# Changing a nanobody against the small, acid-soluble spore protein Tlp

The target is Tlp from Bacillaceae: MTHRSNPDNRSDNVGKLQEKVTNTIENIEASHDSLKFATEEEKRNIEDKNKRRNQSINAMREEIKDEARNQNY

The starting nanobody, numbered sequentially along its chain, is: EVQLVESGGGLVQPGGSLRLSCAASGVTLSAFAMGWFRQAPGKGREFVATHLSIGGIGRTNYADSVKGRFTISRDNAGNSVYLQMNSLRAEDTAVYYCLFVPDTSVGPGGGYYYWGQGTQVTVSS

Structure prediction before any mutation:
Amino acid sequence: MTHRSNPDNRSDNVGKLQEKVTNTIENIEASHDSLKFATEEEKRNIEDKNKRRNQSINAMREEIKDEARNQNY
Amino acid sequence: EVQLVESGGGLVQPGGSLRLSCAASGVTLSAFAMGWFRQAPGKGREFVATHLSIGGIGRTNYADSVKGRFTISRDNAGNSVYLQMNSLRAEDTAVYYCLFVPDTSVGPGGGYYYWGQGTQVTVSS
Repeated sequence: MTHRSNPDNRSDNVGKLQEKVTNTIENIEASHDSLKFATEEEKRNIEDKNKRRNQSINAMREEIKDEARNQNY
Repeated sequence: EVQLVESGGGLVQPGGSLRLSCAASGVTLSAFAMGWFRQAPGKGREFVATHLSIGGIGRTNYADSVKGRFTISRDNAGNSVYLQMNSLRAEDTAVYYCLFVPDTSVGPGGGYYYWGQGTQVTVSS
């Protein structure tokens, strides 16, 4: 009985993280349109969410670097 | 201060080609990623292509709408990125923005990526 193996999931991880980074950037940029008419409370909420989005981008960058190092052995 | 200078936009007929360039200047940071987003009138800024360069390993990613027609590339020594756009269509009409993602953190609440000013691409008969 022969088995079909899946593609190497390690390369899929970097690609998935790259896609998540681009989606997060799109979400930050979309929030700028909402700021045009936001109350001060809404501006604060958007800024807090974007702070978390930026921290997530930073974490994903570091995770991609870790995955790349593991693949260079 | 990071400055990104895009060039190569213009007016082109359907089926034509353009090559966009983006150079980062005034920056000592290495780029983790460079890429291109675009914004058509009345729409949000959308992903086009990215190039990751980590320790000499280049990885590219493309929006489905441009695969096979656009090619992103990056020079080895500099913080410059290029977008070769072939088989252009009317729906590619947009302002194209260069993206720069630095290799190091700037900390919470700081900027984690930078945009250029944009270059107009118009595909029309």

All structures and binding outcomes here are computed predictions, not laboratory measurements.

1. Binder Leu52 touches target Gln18 and Ile64, and binder Leu99 touches target Ile25. Binder Tyr113 lies against target Ile25, Ile28 and Ile57 and hydrogen-bonds to Glu29. Would Leu52 to Ile, Leu99 to Phe and Tyr113 to Lys together make binding worse or better? Worse, by prediction, so the starting design stays. No reliable pose emerges, and no single change can be blamed.

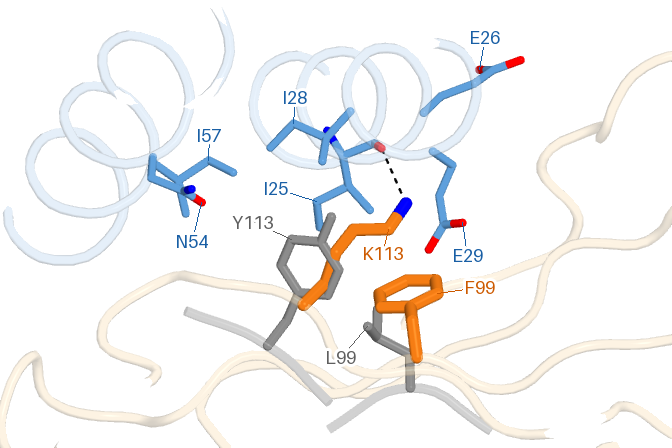
Tyr113 to Lys and Leu99 to Phe near target Ile25 and Glu29, with old side chains gray, new ones orange and target residues blue. In every panel, a dashed line is a polar contact in that particular model; the text follows the consensus of the predictions, so the two can differ.

2. Binder Phe32, in CDR1, rests against target Arg61, Ile64 and Lys65. Does Phe32 to Tyr impair binding? Yes, predicted binding suffers greatly, and Phe stays. The pose becomes uncertain; perhaps the added hydroxyl finds no partner in this setting.

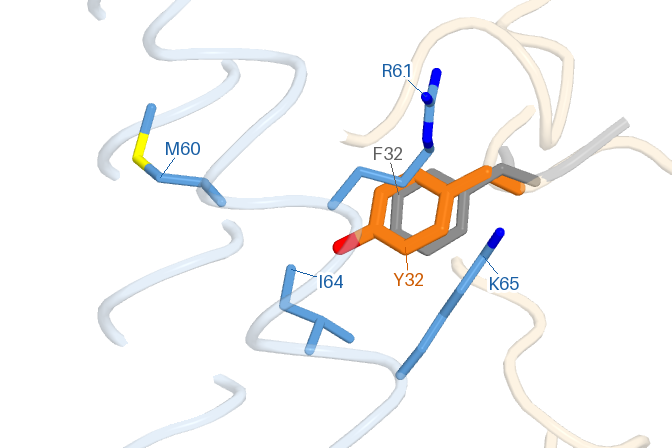
Phe32 to Tyr, laid onto the earlier pose, near target Arg61, Ile64 and Lys65.

3. Binder Val101, in CDR3, has no steady target contact. How does Val101 to Leu affect affinity? Predicted affinity increases, and the change is kept. The longer side chain just reaches target Val21, Ile57 and Arg61, possibly filling a gap.

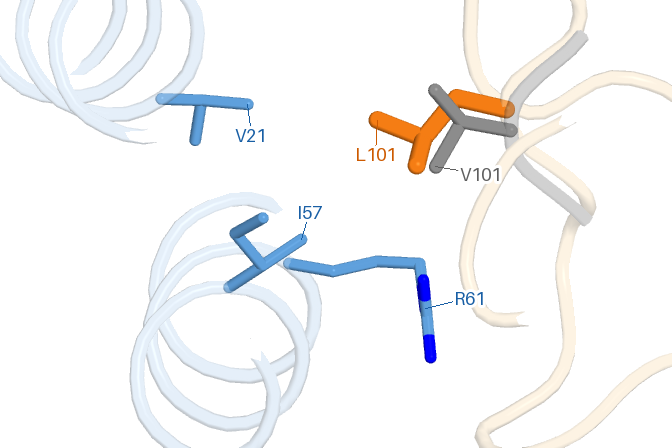
Val101 to Leu near target Val21, Ile57 and Arg61.

4. Binder Tyr112, in CDR3, lies against target Asn54 and Asn58. Is the Tyr112 to Asp version a better binder than the best design so far? No, they are predicted to be on par, and Tyr stays. Asp hydrogen-bonds to target Asn58, which may offset the lost packing.

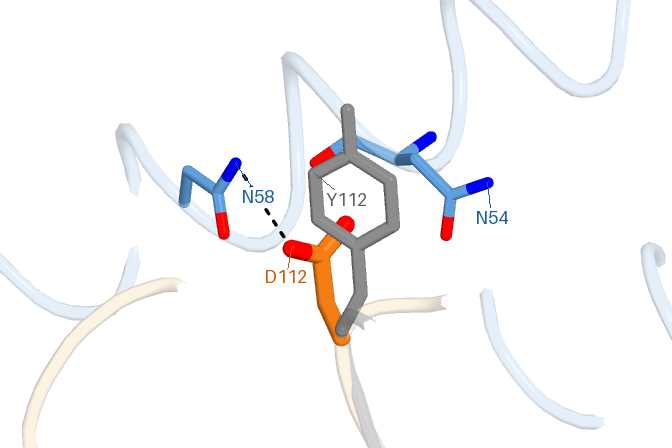
Tyr112 to Asp beside target Asn54 and Asn58.

5. Binder Phe32 still touches target Arg61, Ile64 and Lys65. With Leu101 now in the binder, is Phe32 to Tyr a downgrade? Yes, a large predicted downgrade, and it is dropped. Again there is no dependable pose.

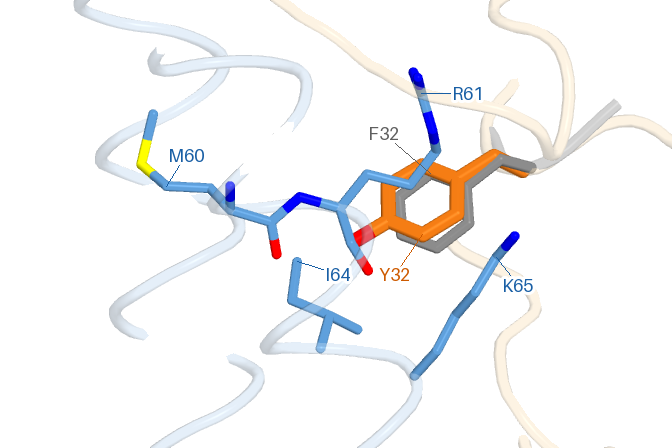
Phe32 to Tyr, overlaid on the earlier pose, beside target Arg61, Ile64 and Lys65.

6. Binder Arg59, in CDR2, forms a salt bridge with target Asp12 and touches Val14; binder Phe32 and Tyr112 sit as before. Would Phe32 to Tyr, Arg59 to Gly and Tyr112 to Asn together make binding worse or better? Better, by prediction, and all three are kept. Tyr32 touches target Arg61 and Ile64, while Gly59 has no steady contact. Asn112 hydrogen-bonds to target Arg61 and the Asn54 backbone, and touches Ile57 and Asn58. Other contacts shift, and binder Asp103 loses its salt bridge to target Lys65. The accompanying changes may let the binder settle in a way that accommodates Tyr32.

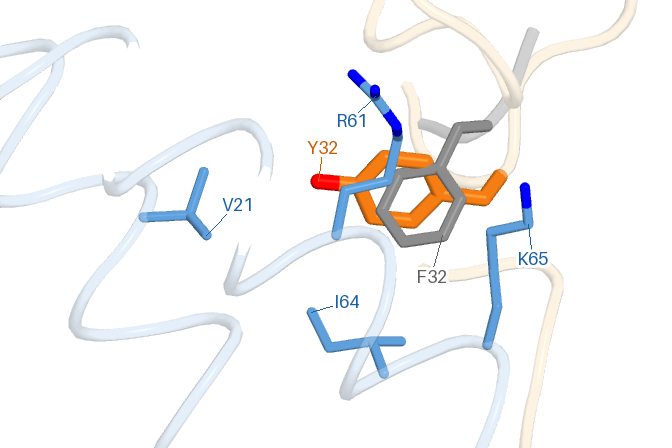
Phe32 to Tyr among target Val21, Arg61, Ile64 and Lys65.

7. Binder Tyr32 leans on target Arg61 and Ile64. Does Tyr32 to Gln impair binding? Yes, predicted binding is badly impaired, so Tyr stays. Gln makes no steady contact, suggesting that a flexible polar side chain cannot replace the ring's packing.

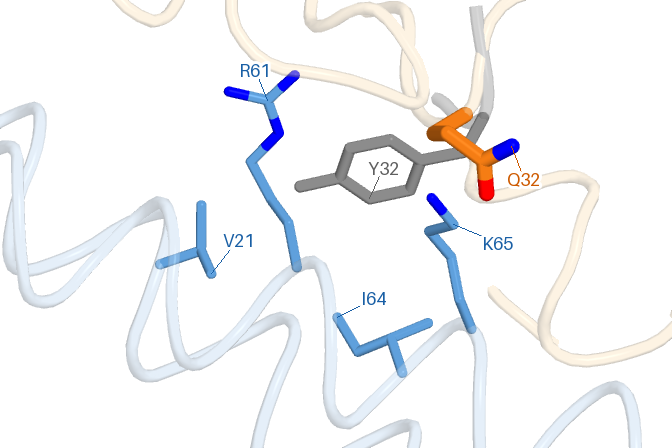
Tyr32 to Gln near target Arg61 and Ile64.

8. Binder Asn112 contacts target Asn54, Ile57, Asn58 and Arg61. What does Asn112 to Gln do to affinity? It has no discernible predicted effect, and Asn stays. The longer amide loses the bond to the target's Asn54 backbone but keeps all four neighbors and the Arg61 bond, which may suffice.

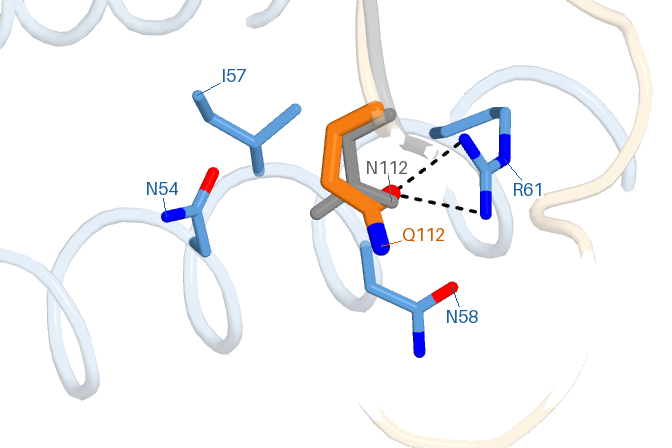
Asn112 to Gln among target Asn54, Ile57, Asn58 and Arg61.

9. Binder Ile54, in CDR2, touches target Lys65 and Ala68. Does Ile54 to Met give a better binder? Yes, it is predicted to, and Met is kept. It touches the same residues, while binder Tyr32 gains packing and a hydrogen bond with target Gln18. Unbranched Met may fit this helix surface more easily.

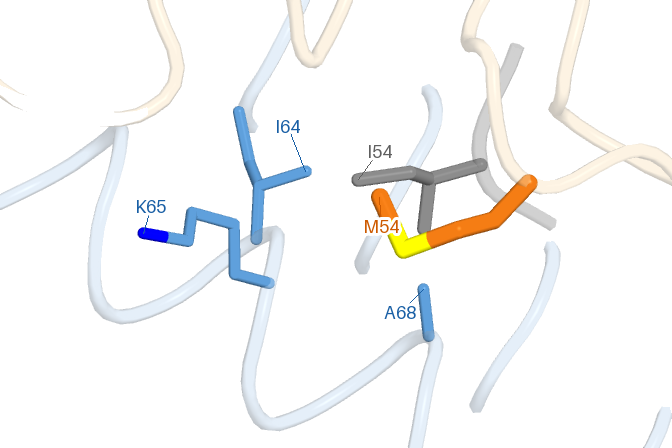
Ile54 to Met beside target Ile64, Lys65 and Ala68.

10. Binder Pro102, in CDR3, only grazes target Arg61. Should Pro102 to Gly count as a downgrade? Yes, a large one in the prediction, so Pro stays. Gly makes a backbone hydrogen bond to target Arg61, but binder Tyr32 loses target Gln18, and binder Asn61 loses its bond to the target's Gly15 backbone. Proline's rigidity may hold the loop in shape.

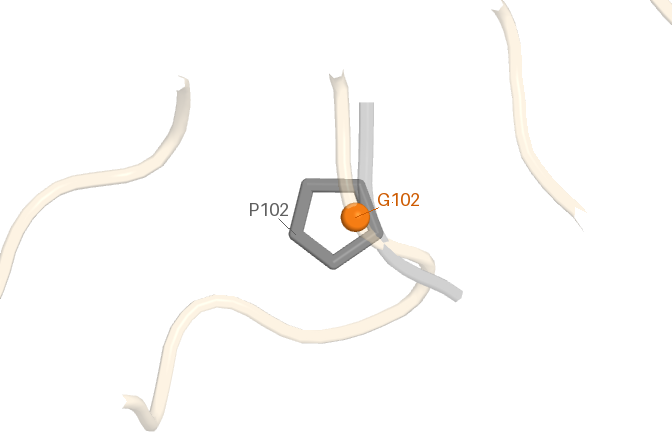
Pro102 to Gly, with no target residue close enough to draw.

11. Binder Gly58 brushes target Val14 and Gly15, binder Pro102 grazes target Arg61, and binder Tyr113 retains its starting contacts. Would Gly58 to Pro, Pro102 to Asp and Tyr113 to His make binding worse or better? Far worse, by prediction, and none is kept. No trustworthy pose remains, and the three effects cannot be separated.

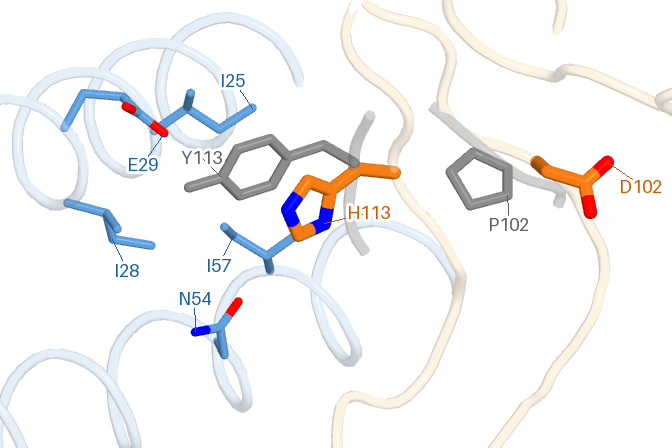
Tyr113 to His and Pro102 to Asp, laid onto the earlier pose, with target Ile25, Glu29 and Ile57.

12. Binder Gly58, in CDR2, lightly contacts target Val14 and Gly15. Does Gly58 to Tyr impair binding? Yes, predicted binding is impaired, and Gly stays. Tyr finds no steady contact. Binder Ile57 gains contact with target Ala68, but binder Asn61 loses its bond to target Gly15, so the bulky ring may displace the loop.

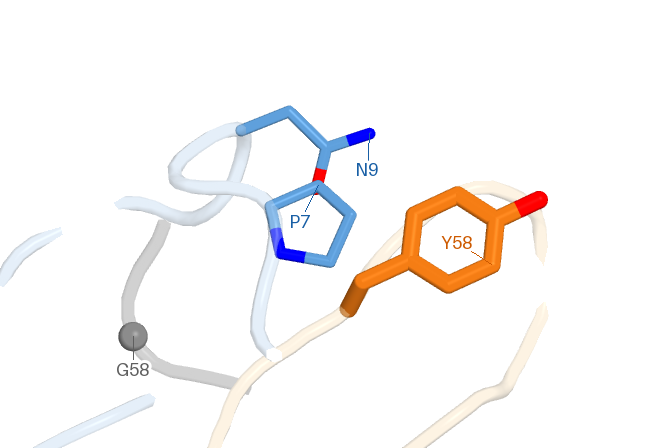
Gly58 to Tyr near target Pro7 and Asn9, with the old binder laid onto the new pose.

13. Binder Tyr113, in CDR3, covers target Ile25, Ile28 and Ile57 and hydrogen-bonds to Glu29. How does Tyr113 to Phe affect affinity? Predicted affinity falls sharply, so Tyr stays. The variant cannot be placed reliably. Since Phe lacks only the hydroxyl, the bond to target Glu29 probably matters greatly.

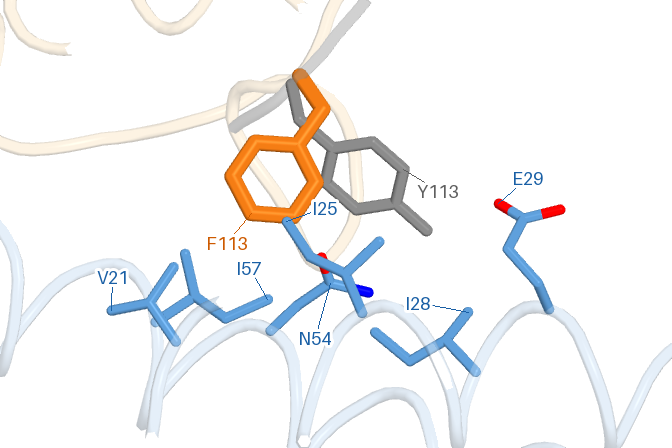
Tyr113 to Phe, laid onto the earlier pose, near target Ile25, Ile28, Glu29 and Ile57.

14. Binder Tyr32 touches target Gln18, Arg61 and Ile64, hydrogen-bonding to Gln18. Is the Tyr32 to Phe version better than the best design so far? No, it is predicted to be a poorer binder, and Tyr stays. Phe touches target Arg61, Ile64 and Lys65 but loses Gln18. The hydroxyl seems useful now that it has a partner, which it may have lacked in steps 2 and 5.

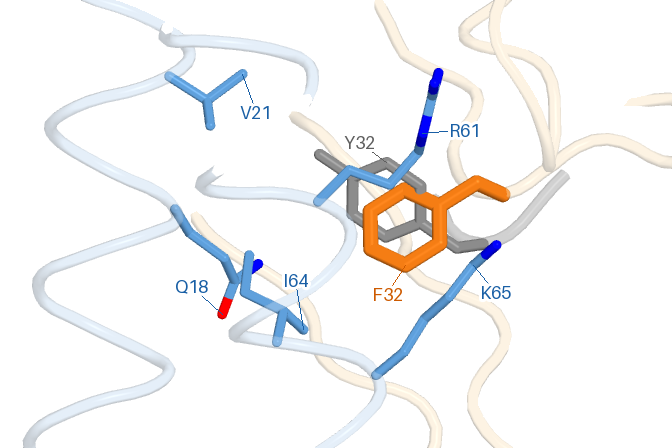
Tyr32 to Phe near target Gln18, Arg61, Ile64 and Lys65.

15. Binder Asn112 hydrogen-bonds to target Asn54 and Arg61 and touches Ile57; binder Pro102 and Tyr113 sit as in step 11. Is combining Pro102 to Ala, Asn112 to Tyr and Tyr113 to Lys a downgrade? Yes, a large predicted downgrade, and all are dropped. The pose is unresolved. Losing Tyr113 could be enough, though the other changes may contribute.

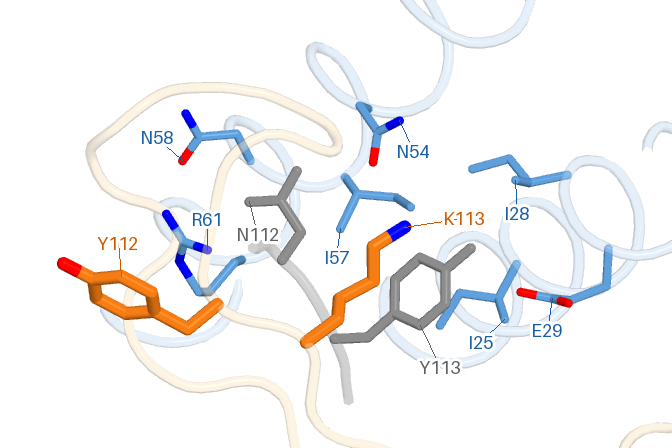
Tyr113 to Lys and Asn112 to Tyr, laid onto the earlier pose, near target Glu29, Asn54 and Arg61.

16. Binder Asn112 still meets target Asn54, Ile57 and Arg61. Would Asn112 to Thr make binding worse or better? Neither, by prediction, so Asn stays. Thr touches and hydrogen-bonds to target Asn54 alone, suggesting that the other contacts here are dispensable.

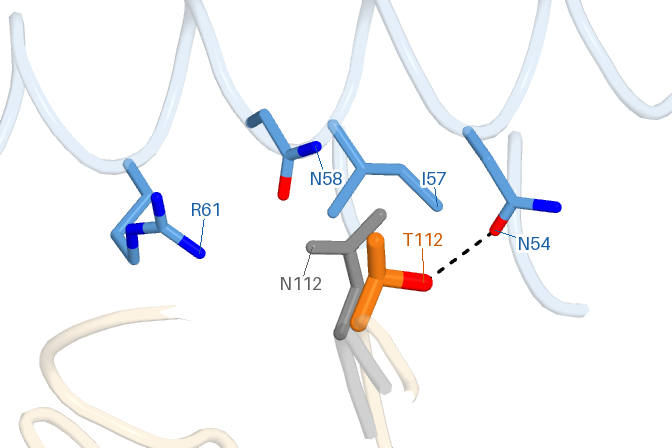
Asn112 to Thr among target Asn54, Ile57, Asn58 and Arg61.

17. Binder Thr50, in CDR2, just reaches target Gln18 and Thr22. Does Thr50 to Glu impair binding? Yes, predicted binding is severely impaired, and Thr stays. No reliable pose shows why, but Glu may crowd the site or bring its negative charge too near target Glu19.

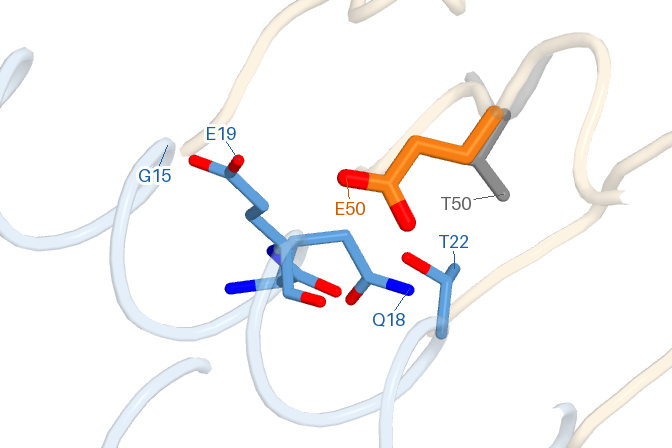
Thr50 to Glu, laid onto the earlier pose, near target Gln18, Glu19 and Thr22.

18. Binder Met54 rests on target Lys65 and Ala68, while binder Asn112 and Tyr113 keep their contacts around target Asn54 and Glu29. What do Met54 to Ile, Asn112 to Asp and Tyr113 to Leu do to affinity? Predicted affinity drops steeply, and none is kept. The binder's placement is uncertain. Leu lacks both ring and hydroxyl, a plausible cause, but this step also undoes the favorable Met54.

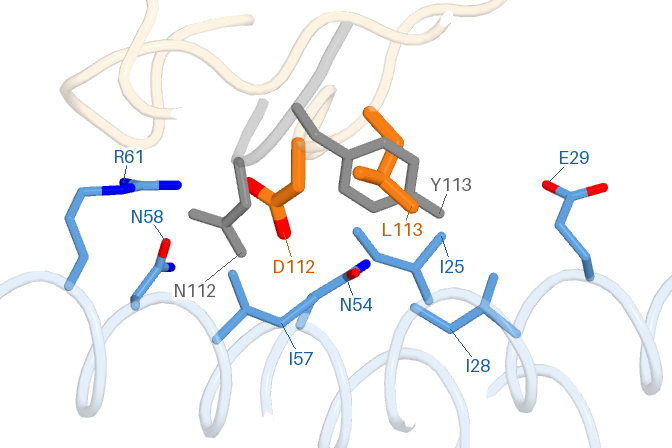
Tyr113 to Leu and Asn112 to Asp near target Ile25, Glu29, Asn54 and Arg61.

The best design overall comes from step 9 and is predicted to bind far better than the start, with a confidently modelled interface. It carries Phe32 to Tyr, Ile54 to Met, Arg59 to Gly, Val101 to Leu and Tyr112 to Asn.

Its sequence is: EVQLVESGGGLVQPGGSLRLSCAASGVTLSAYAMGWFRQAPGKGREFVATHLSMGGIGGTNYADSVKGRFTISRDNAGNSVYLQMNSLRAEDTAVYYCLFLPDTSVGPGGGNYYWGQGTQVTVSS

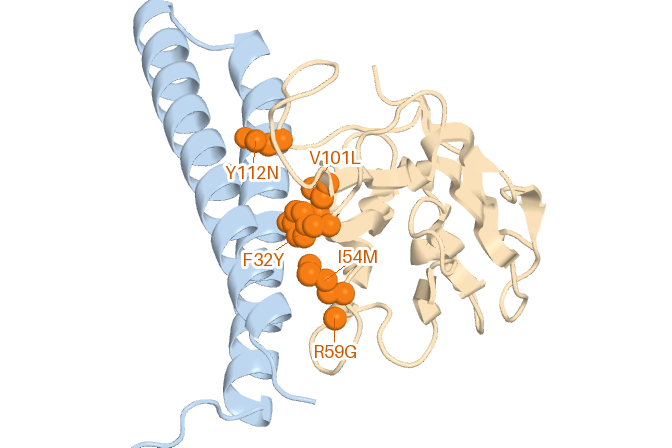
The final complex, with the target pale blue, the binder pale orange and side chains that differ from the start as orange spheres.

Against Tlp, the predictions favor hydrophobic packing along the helices, joined to well-placed hydrogen bonds. Binder Tyr113 supplies both, covering target Ile25, Ile28 and Ile57 and bonding to Glu29. Binder Phe37, Phe47, Leu99 and Trp115 extend this patch across target Thr22, Ile25, Glu26 and Glu29, though none is tested alone. Binder position 32 favors an aromatic ring against target Arg61 and Ile64: Phe in the early designs, Tyr in the final one, where it reaches Gln18.

Elsewhere in the binder, the predictions favor hydrophobic Leu101 and Met54, rigid Pro102 and small Gly58, while position 112 accepts several polar side chains. They disfavor replacing Tyr113, even with Phe, and placing Gln at 32, Glu at 50, Tyr at 58 or Gly at 102.